Side-chain changes in a minibinder directed at a DUF4314 protein

A surface that mixes exposed hydrophobic side chains with many carboxylates poses a chemical problem: a binder has to cover the nonpolar groups without stripping water from charges that it cannot pair. The site considered here, on a DUF4314 domain-containing protein from Bacillales, was of this kind. All structures and binding outcomes described below were computational predictions, not measurements.

Target sequence, possibly one domain of the protein: MRVAKRISDEFKRKIEERKETFKSGARIVVVETIDDPTPLPKGLEGTVRFVDDIGSIHPIWDNGSTLAALLEDKIKLI

Starting sequence of the 76-residue minibinder: SPEELLELVEIFIETYRRTPLDQRPRRFRRYRPIFLEEAALVAESPEEAERLTREIEALLERGRAEVEEEARRRNQ

Predicted structure:
Amino acid sequence: MRVAKRISDEFKRKIEERKETFKSGARIVVVETIDDPTPLPKGLEGTVRFVDDIGSIHPIWDNGSTLAALLEDKIKLI
Amino acid sequence: SPEELLELVEIFIETYRRTPLDQRPRRFRRYRPIFLEEAALVAESPEEAERLTREIEALLERGRAEVEEEARRRNQ
Repeated sequence: MRVAKRISDEFKRKIEERKETFKSGARIVVVETIDDPTPLPKGLEGTVRFVDDIGSIHPIWDNGSTLAALLEDKIKLI
Repeated sequence: SPEELLELVEIFIETYRRTPLDQRPRRFRRYRPIFLEEAALVAESPEEAERLTREIEALLERGRAEVEEEARRRNQ
């Protein structure tokens, strides 16, 4: 039975996967509107600066925002 | 493992400390449910899930309070 260990490892792996996927300078797009007081709309493009140790993408969005895309936010490479 | 999950919560608190003030409430609001959901998934019993949840919430609250207290002292 490895469900508990696998799930913890999955979370760590998701963070590492994000760090591997979203390199500095990569072009990205918001897949689903990030629902927040200052939302990032679906289809907004940006450029990755870095990914932090908890999996947040820190970009410069084309609209000038620097709002981080958090681990649960749906972002794709262009 | 529950121990690795608590380690990730500690890492979150460290990144929270380095987060711009205007982004801190959003970061806390968005990551907290993820940690609690993971606690329910990694626990081996309902009693362990409840204990782990309480421990995660205590760590998050202490970490946030310590960061805010430290900032207040620097402004003195």

The binder faced the target with its first two helices. Each step introduced one or more mutations into the parent sequence, meaning the best binder up to that point, and was compared with it.

Step 1 introduced E4H+L8D+F35W. In helix 1, Glu4 had lain near the target's like-charged Asp9 and Leu8 against its Phe11 and Lys12, while Phe35 in helix 2 had also touched target Phe11. Predicted affinity fell. The variant could not be placed reliably on the target. A carboxylate beside an aromatic ring may have been costly, but the three effects were not separable.

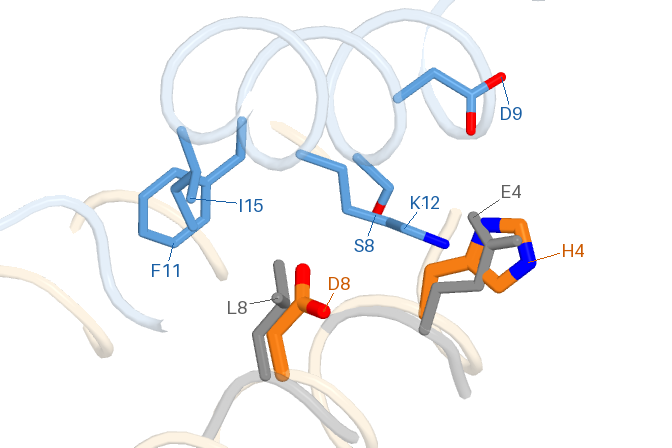
L8D and E4H, overlaid on the parent's pose, with old side chains in gray, new ones in orange, and target residues including Asp9, Phe11 and Lys12 in blue. Dashes in these pictures mark polar contacts in a single prediction; the description keeps to bonds found in a majority of the models.

Step 2 made R26K in helix 2, where Arg26 had formed salt bridges with target Asp36 and Asp73, rested on Leu67 and Leu70, and hydrogen-bonded to the Ala68 backbone. The calculation disfavored the mutation. No dependable binding geometry emerged, suggesting that positive charge alone could not replace a guanidinium group able to engage several partners at once.

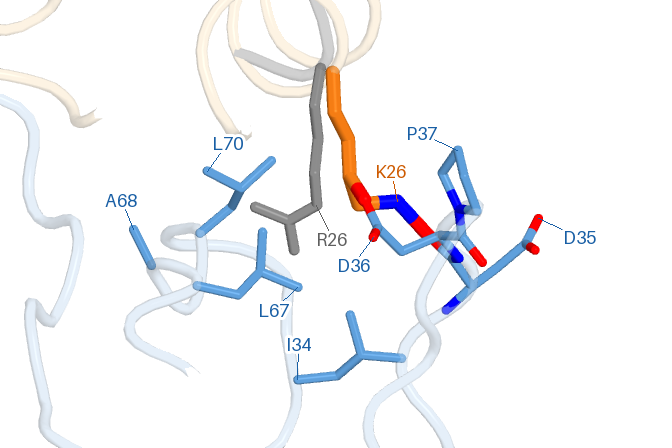
R26K with target Asp36, Leu67, Ala68 and Leu70.

In step 3, R27M replaced a helix 2 arginine that had paired with target Asp52 and hydrogen-bonded to Ser56. Predicted affinity rose, and R27M entered the parent sequence. The methionine only grazed target Asp52, Ile54, Ser56 and Leu70, so new contacts did not explain the gain. Partly burying the arginine may have cost more than its polar bonds returned.

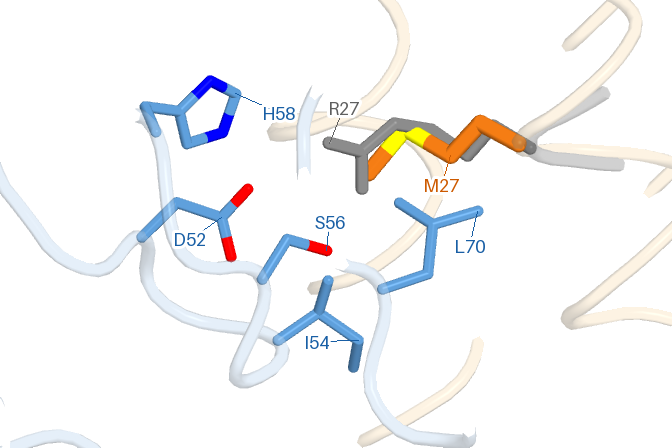
R27M with target Asp52, Ile54, Ser56 and Leu70.

Step 4, R30G, removed a helix 2 side chain that had bridged target Asp36 and Asp73 and leaned on Leu70. This was predicted to be deleterious. Glycine scarcely reached target Leu70, and the lost salt bridges and a more flexible helix were both plausible causes.

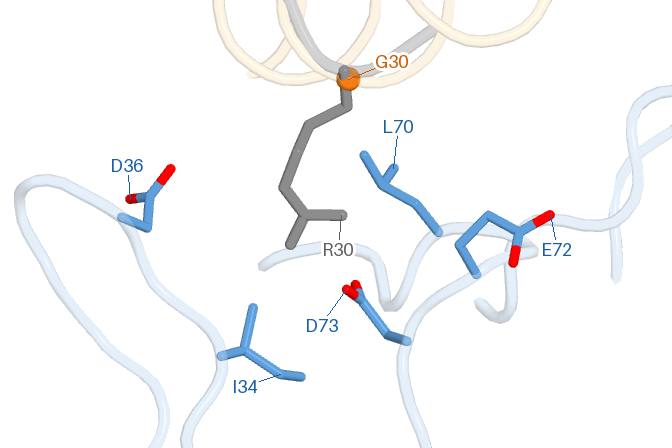
R30G with target Asp36, Leu70 and Asp73.

Step 5 combined T19M+A71T, in a loop and in helix 3 respectively, where neither threonine had made steady contact with the target. Predicted affinity rose sharply, and both mutations were carried forward. Met19 now lay against target His58 and Ala68, whereas position 71, alanine before and threonine after, remained without a partner. The added nonpolar contact was the likelier cause, although neither mutation was tested alone.

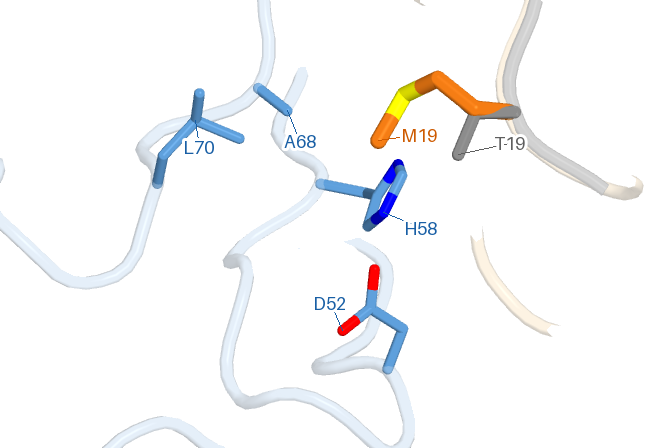
T19M with target His58 and Ala68.

In step 6, L41R replaced a helix 2 leucine that had rested on target Ile7. The mutation was predicted to be neutral and was not kept. Arginine still touched target Ile7, its aliphatic stem presumably standing in for leucine.

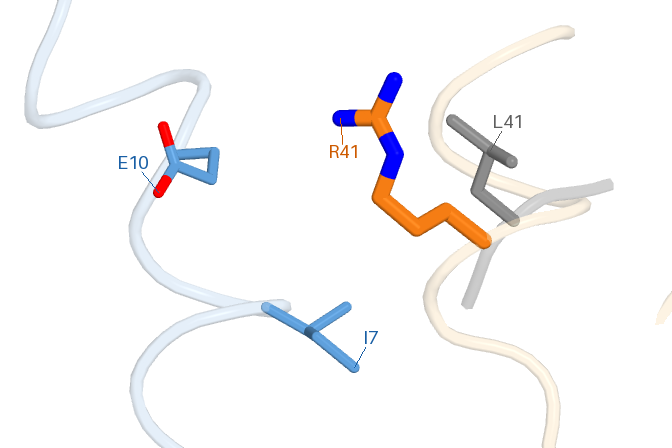
L41R with target Ile7 and Glu10.

Step 7 made F12G+R30H. Phe12 in helix 1 had covered target Ile54, and binder Arg30 had engaged target Asp36, Leu70 and Asp73. The pair was strongly disfavored by the calculation. Gly12 hardly met target Ile54, while His30 gave up the salt bridges but touched target Leu70 and Glu72 and bonded to the latter's backbone. Losing the phenyl ring was a plausible cause, though this step could not assign it.

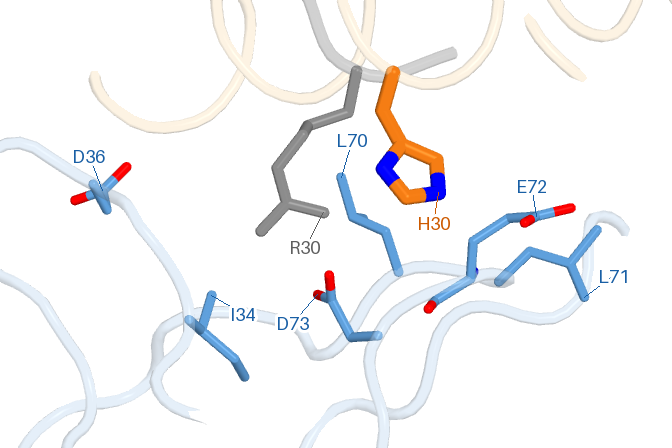
R30H with target Asp36, Leu70, Glu72 and Asp73.

Step 8, E4S, removed the binder carboxylate that had sat near target Asp9. Predicted affinity was essentially unchanged, and the parent sequence was retained. Ser4 hydrogen-bonded to target Lys12, but neither this bond nor relief of the repulsion appeared to matter much, perhaps because water screened both.

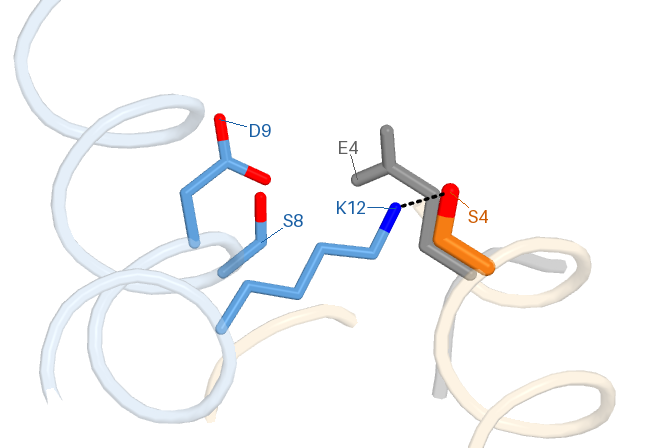
E4S with target Ser8, Asp9 and Lys12.

In step 9, F12L exchanged the ring lying on target Ile54 for a smaller aliphatic group. This was expected to reduce affinity greatly. Leucine still reached target Ile54, but binder Thr15 no longer did, and other contacts rearranged. The size and flat shape of phenylalanine seemed to matter beyond its hydrophobicity.

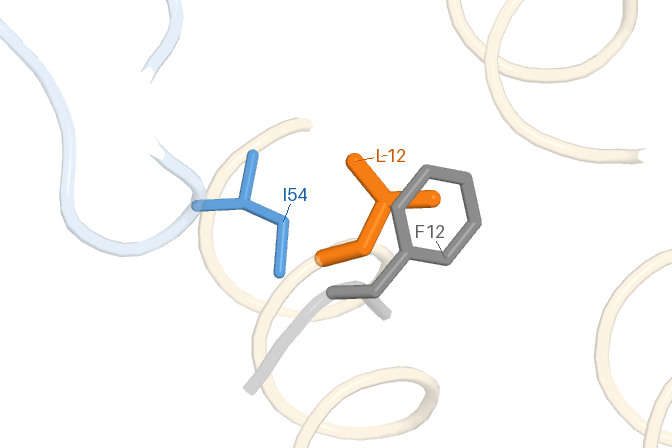
F12L with target Ile54.

Step 10 introduced F12M+R29M+E38W. Phe12 had contacted target Ile54; in helix 2, Arg29 had paired with target Asp36 and touched Pro37, and binder Glu38 had lain against target Phe11. Predicted affinity fell steeply. The binder shifted, with Met12 now on target Phe11, Trp38 on target Ile7, and Met29 lacking a steady partner. The result was consistent with a need for binder Phe12, but any of the mutations could have contributed.

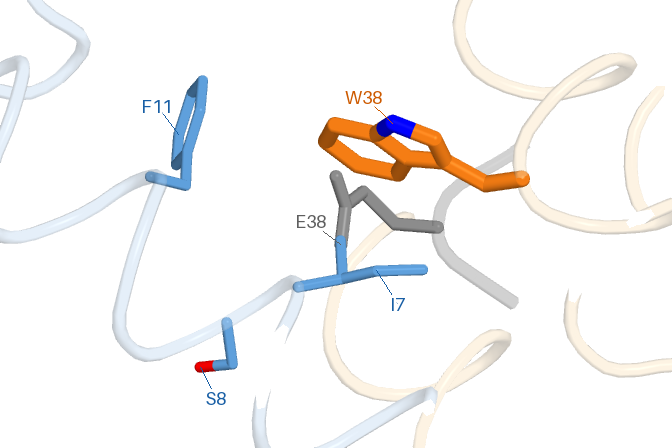
E38W with target Ile7, Ser8 and Phe11.

Step 11, R29A+R30G, removed neighboring arginines that between them had contacted target Asp36, Pro37, Leu70 and Asp73. It was predicted to be highly deleterious. Ala29 made no lasting contact and Gly30 only brushed target Leu70, probably leaving the target's acidic loops with too little complementary charge.

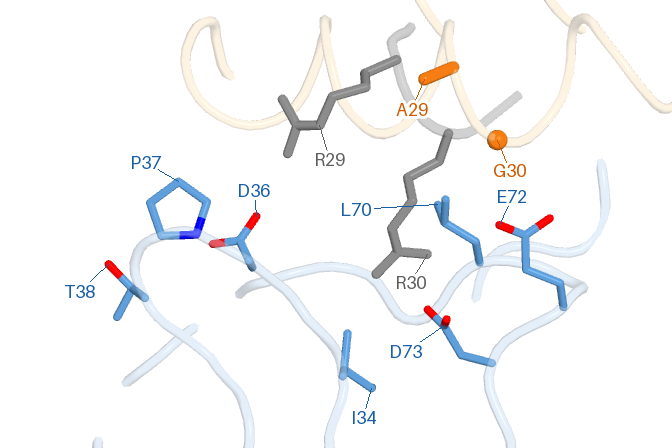
R29A and R30G with target Asp36, Pro37, Leu70 and Asp73.

Step 12 made R30G+E38N+L41A, shortening helix 2 side chains that had met, respectively, the target's acidic loops, Phe11 and Ile7. The calculation disfavored it by a wide margin. Ala41 still touched target Ile7, but Gly30 formed no salt bridges and Asn38 only skimmed the target. Glycine at position 30 had already lowered predicted affinity alone and likely accounted for part of the loss.

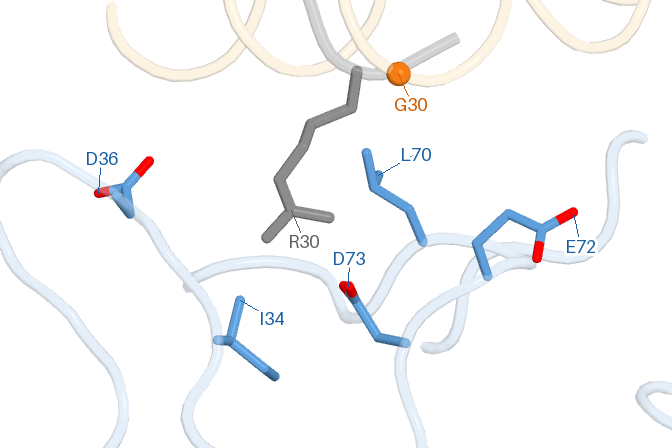
R30G with target Asp36, Leu70, Glu72 and Asp73.

Step 13 combined I11V+Q23N+Y31R. Ile11 in helix 1 had touched target Asp53. In helix 2, Gln23 had rested on target Leu67 and bonded to the backbones of Thr66 and Ala68. Binder Tyr31 had nestled among target Ile54, Leu70 and Leu71, hydrogen-bonding to Ser56 and the backbones of Ile54 and Leu71. Predicted affinity dropped sharply. No reliable complex was obtained, so the cause remained uncertain, although arginine seemed poorly suited to the tyrosine's largely nonpolar pocket.

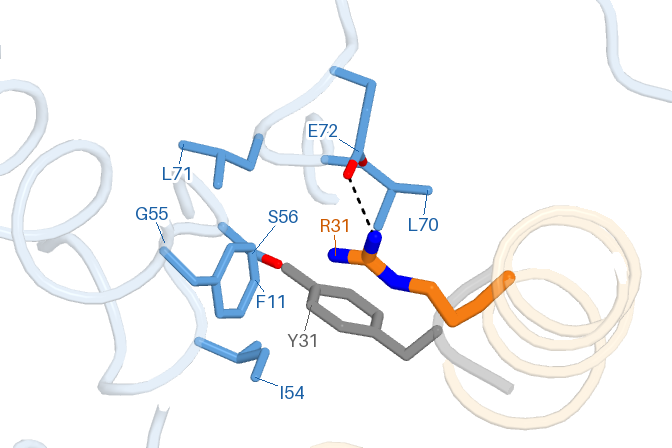
Y31R with target Ile54, Ser56, Leu70 and Leu71.

In step 14, R26H+Y31M altered the same tyrosine together with Arg26, which in this parent had paired with target Asp73, touched Thr38, Leu67 and Leu70, and bonded to the Thr38 and Ala68 backbones. A large reduction in affinity was predicted. His26 hydrogen-bonded to target Asp36 and Ala68 but formed no salt bridge. Met31 kept contact with target Ile54 and Leu70 but none of the tyrosine's hydrogen bonds. Each replacement apparently did only part of the original's job.

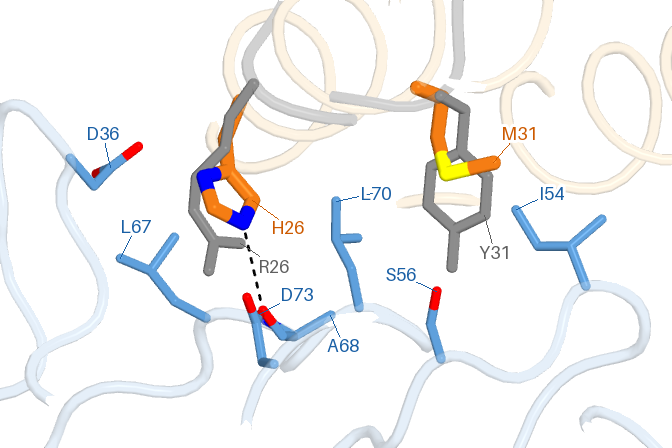
R26H and Y31M with target Asp36, Ile54, Ser56, Ala68 and Leu70.

Step 15 made S1A+R18K+R26F. The terminal Ser1 had formed a backbone hydrogen bond with target Ser8, Arg18 in helix 1 had grazed target Asp53, and binder Arg26 had held the network just described. The combination was predicted to be strongly deleterious. Ala1 lost the hydrogen bond, Lys18 gained a salt bridge to target Asp53, and Phe26 lay on target Asp36, Leu67 and Ala68 without polar bonds. The new ion pair probably could not offset the loss of binder Arg26.

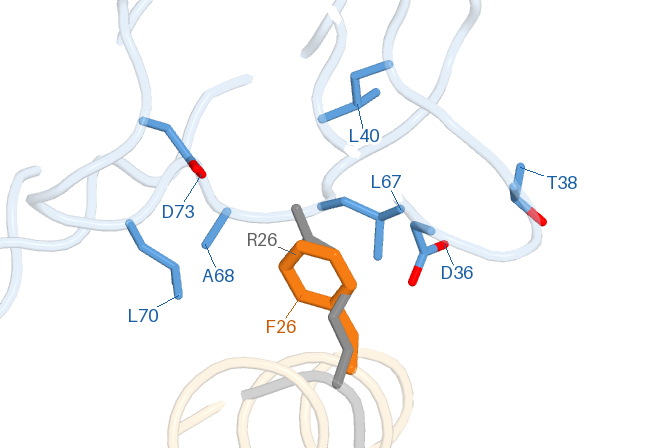
R26F with target Asp36, Leu67, Ala68 and Asp73.

Step 16, L8Q, put an amide in place of the leucine lying against target Phe11. Predicted affinity fell markedly. Glutamine still touched the ring, which suggested that this position needed a nonpolar surface and that occupying the space was not enough.

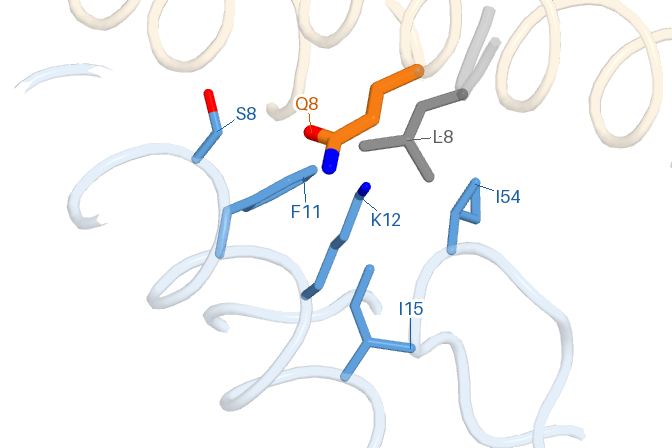
L8Q with target Phe11, Lys12 and Ile15.

In step 17, Q23S shortened the glutamine that had spanned target Thr66, Leu67 and Ala68. The calculation strongly disfavored it. Serine kept the bond to the target's Ala68 backbone but lost Thr66 and Leu67, and binder Tyr31 lost its bond to target Ser56. Glutamine's reach was probably needed to hold this loop.

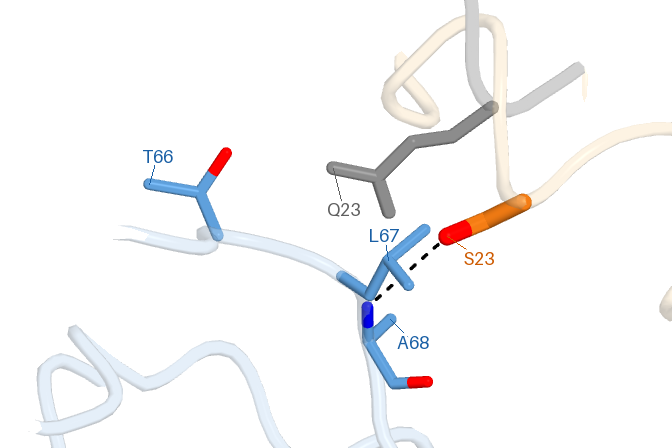
Q23S with target Thr66, Leu67 and Ala68.

Step 18 introduced R30H+E37R+L41R along helix 2. Arg30 had bridged target Asp36 and Asp73 and touched Leu70, binder Glu37 had lacked a steady partner, and binder Leu41 had rested on target Ile7. The set was expected to enhance affinity, and all three mutations joined the parent sequence. His30 lay against target Leu70 and Glu72 and bonded to the Leu71 and Glu72 backbones. Binder Arg37 paired with target Glu72, Arg41 kept target Ile7 while pairing with Glu10, and binder Arg26 regained target Asp36. Better charge complementarity was a likely reason. Because L41R alone had been neutral in the calculation, the gain presumably required at least one of the other mutations. The result also pointed to F12G as the main liability in step 7.

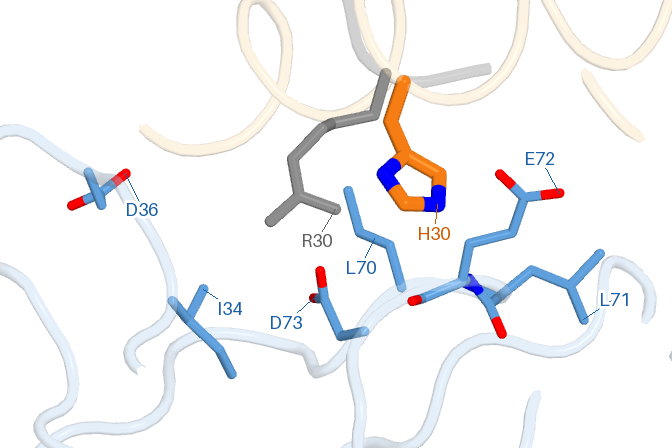
R30H with target Leu70, Leu71 and Glu72.

Step 19 made Q23F+H30N+R37A. Gln23 had bonded to the target backbone at Thr66 and Ala68, binder His30 had done so at Leu71 and Glu72, and binder Arg37 had paired with target Glu72. Predicted affinity fell greatly. The variant had no trustworthy placement on the target, possibly because several polar anchors were disturbed together.

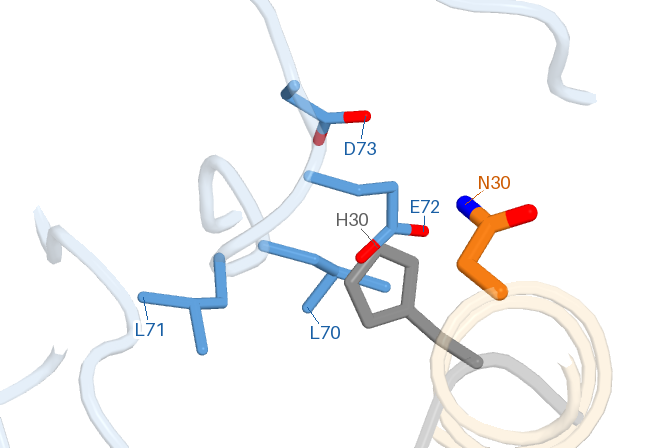
H30N with target Leu70, Leu71, Glu72 and Asp73.

The best design was that of step 18, which carried T19M+R27M+R30H+E37R+L41R+A71T and was strongly favored over the starting sequence by the calculation. Its interface was predicted with confidence.

Final sequence: SPEELLELVEIFIETYRRMPLDQRPRMFRHYRPIFLREAARVAESPEEAERLTREIEALLERGRAEVEEETRRRNQ

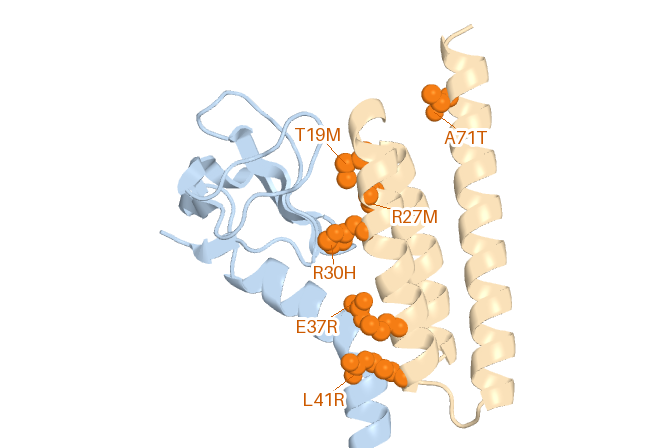
The final complex, with the target in pale blue, the binder in pale orange, and side chains that differ from the start as orange spheres.

The predictions favored a binder that covered the target's Phe11 and Ile54 with well-fitted hydrophobic groups: leucine at position 8, phenylalanine at 12 and tyrosine at 31. The tyrosine also supplied hydrogen bonds, although it was never mutated alone. Along the target loop from Thr66 to Asp73, they favored long side chains with several bonding groups, namely binder Gln23 and Arg26. Methionine was preferred to arginine at binder position 27, and probably to threonine at 19. Position 30 was served by arginine reaching the target's aspartates, or by histidine bonding to its backbone when accompanied by binder Arg37 and Arg41, which met target Glu72 and Glu10.

The predictions argued against a polar residue at binder position 8, smaller residues at 12 or 23, glycine at 30, and every tested replacement of Arg26, even lysine. Although the site was acidic, they did not reward positive charge everywhere, and appeared to favor it where a suitably shaped side chain could reach a carboxylate beside an intact hydrophobic center.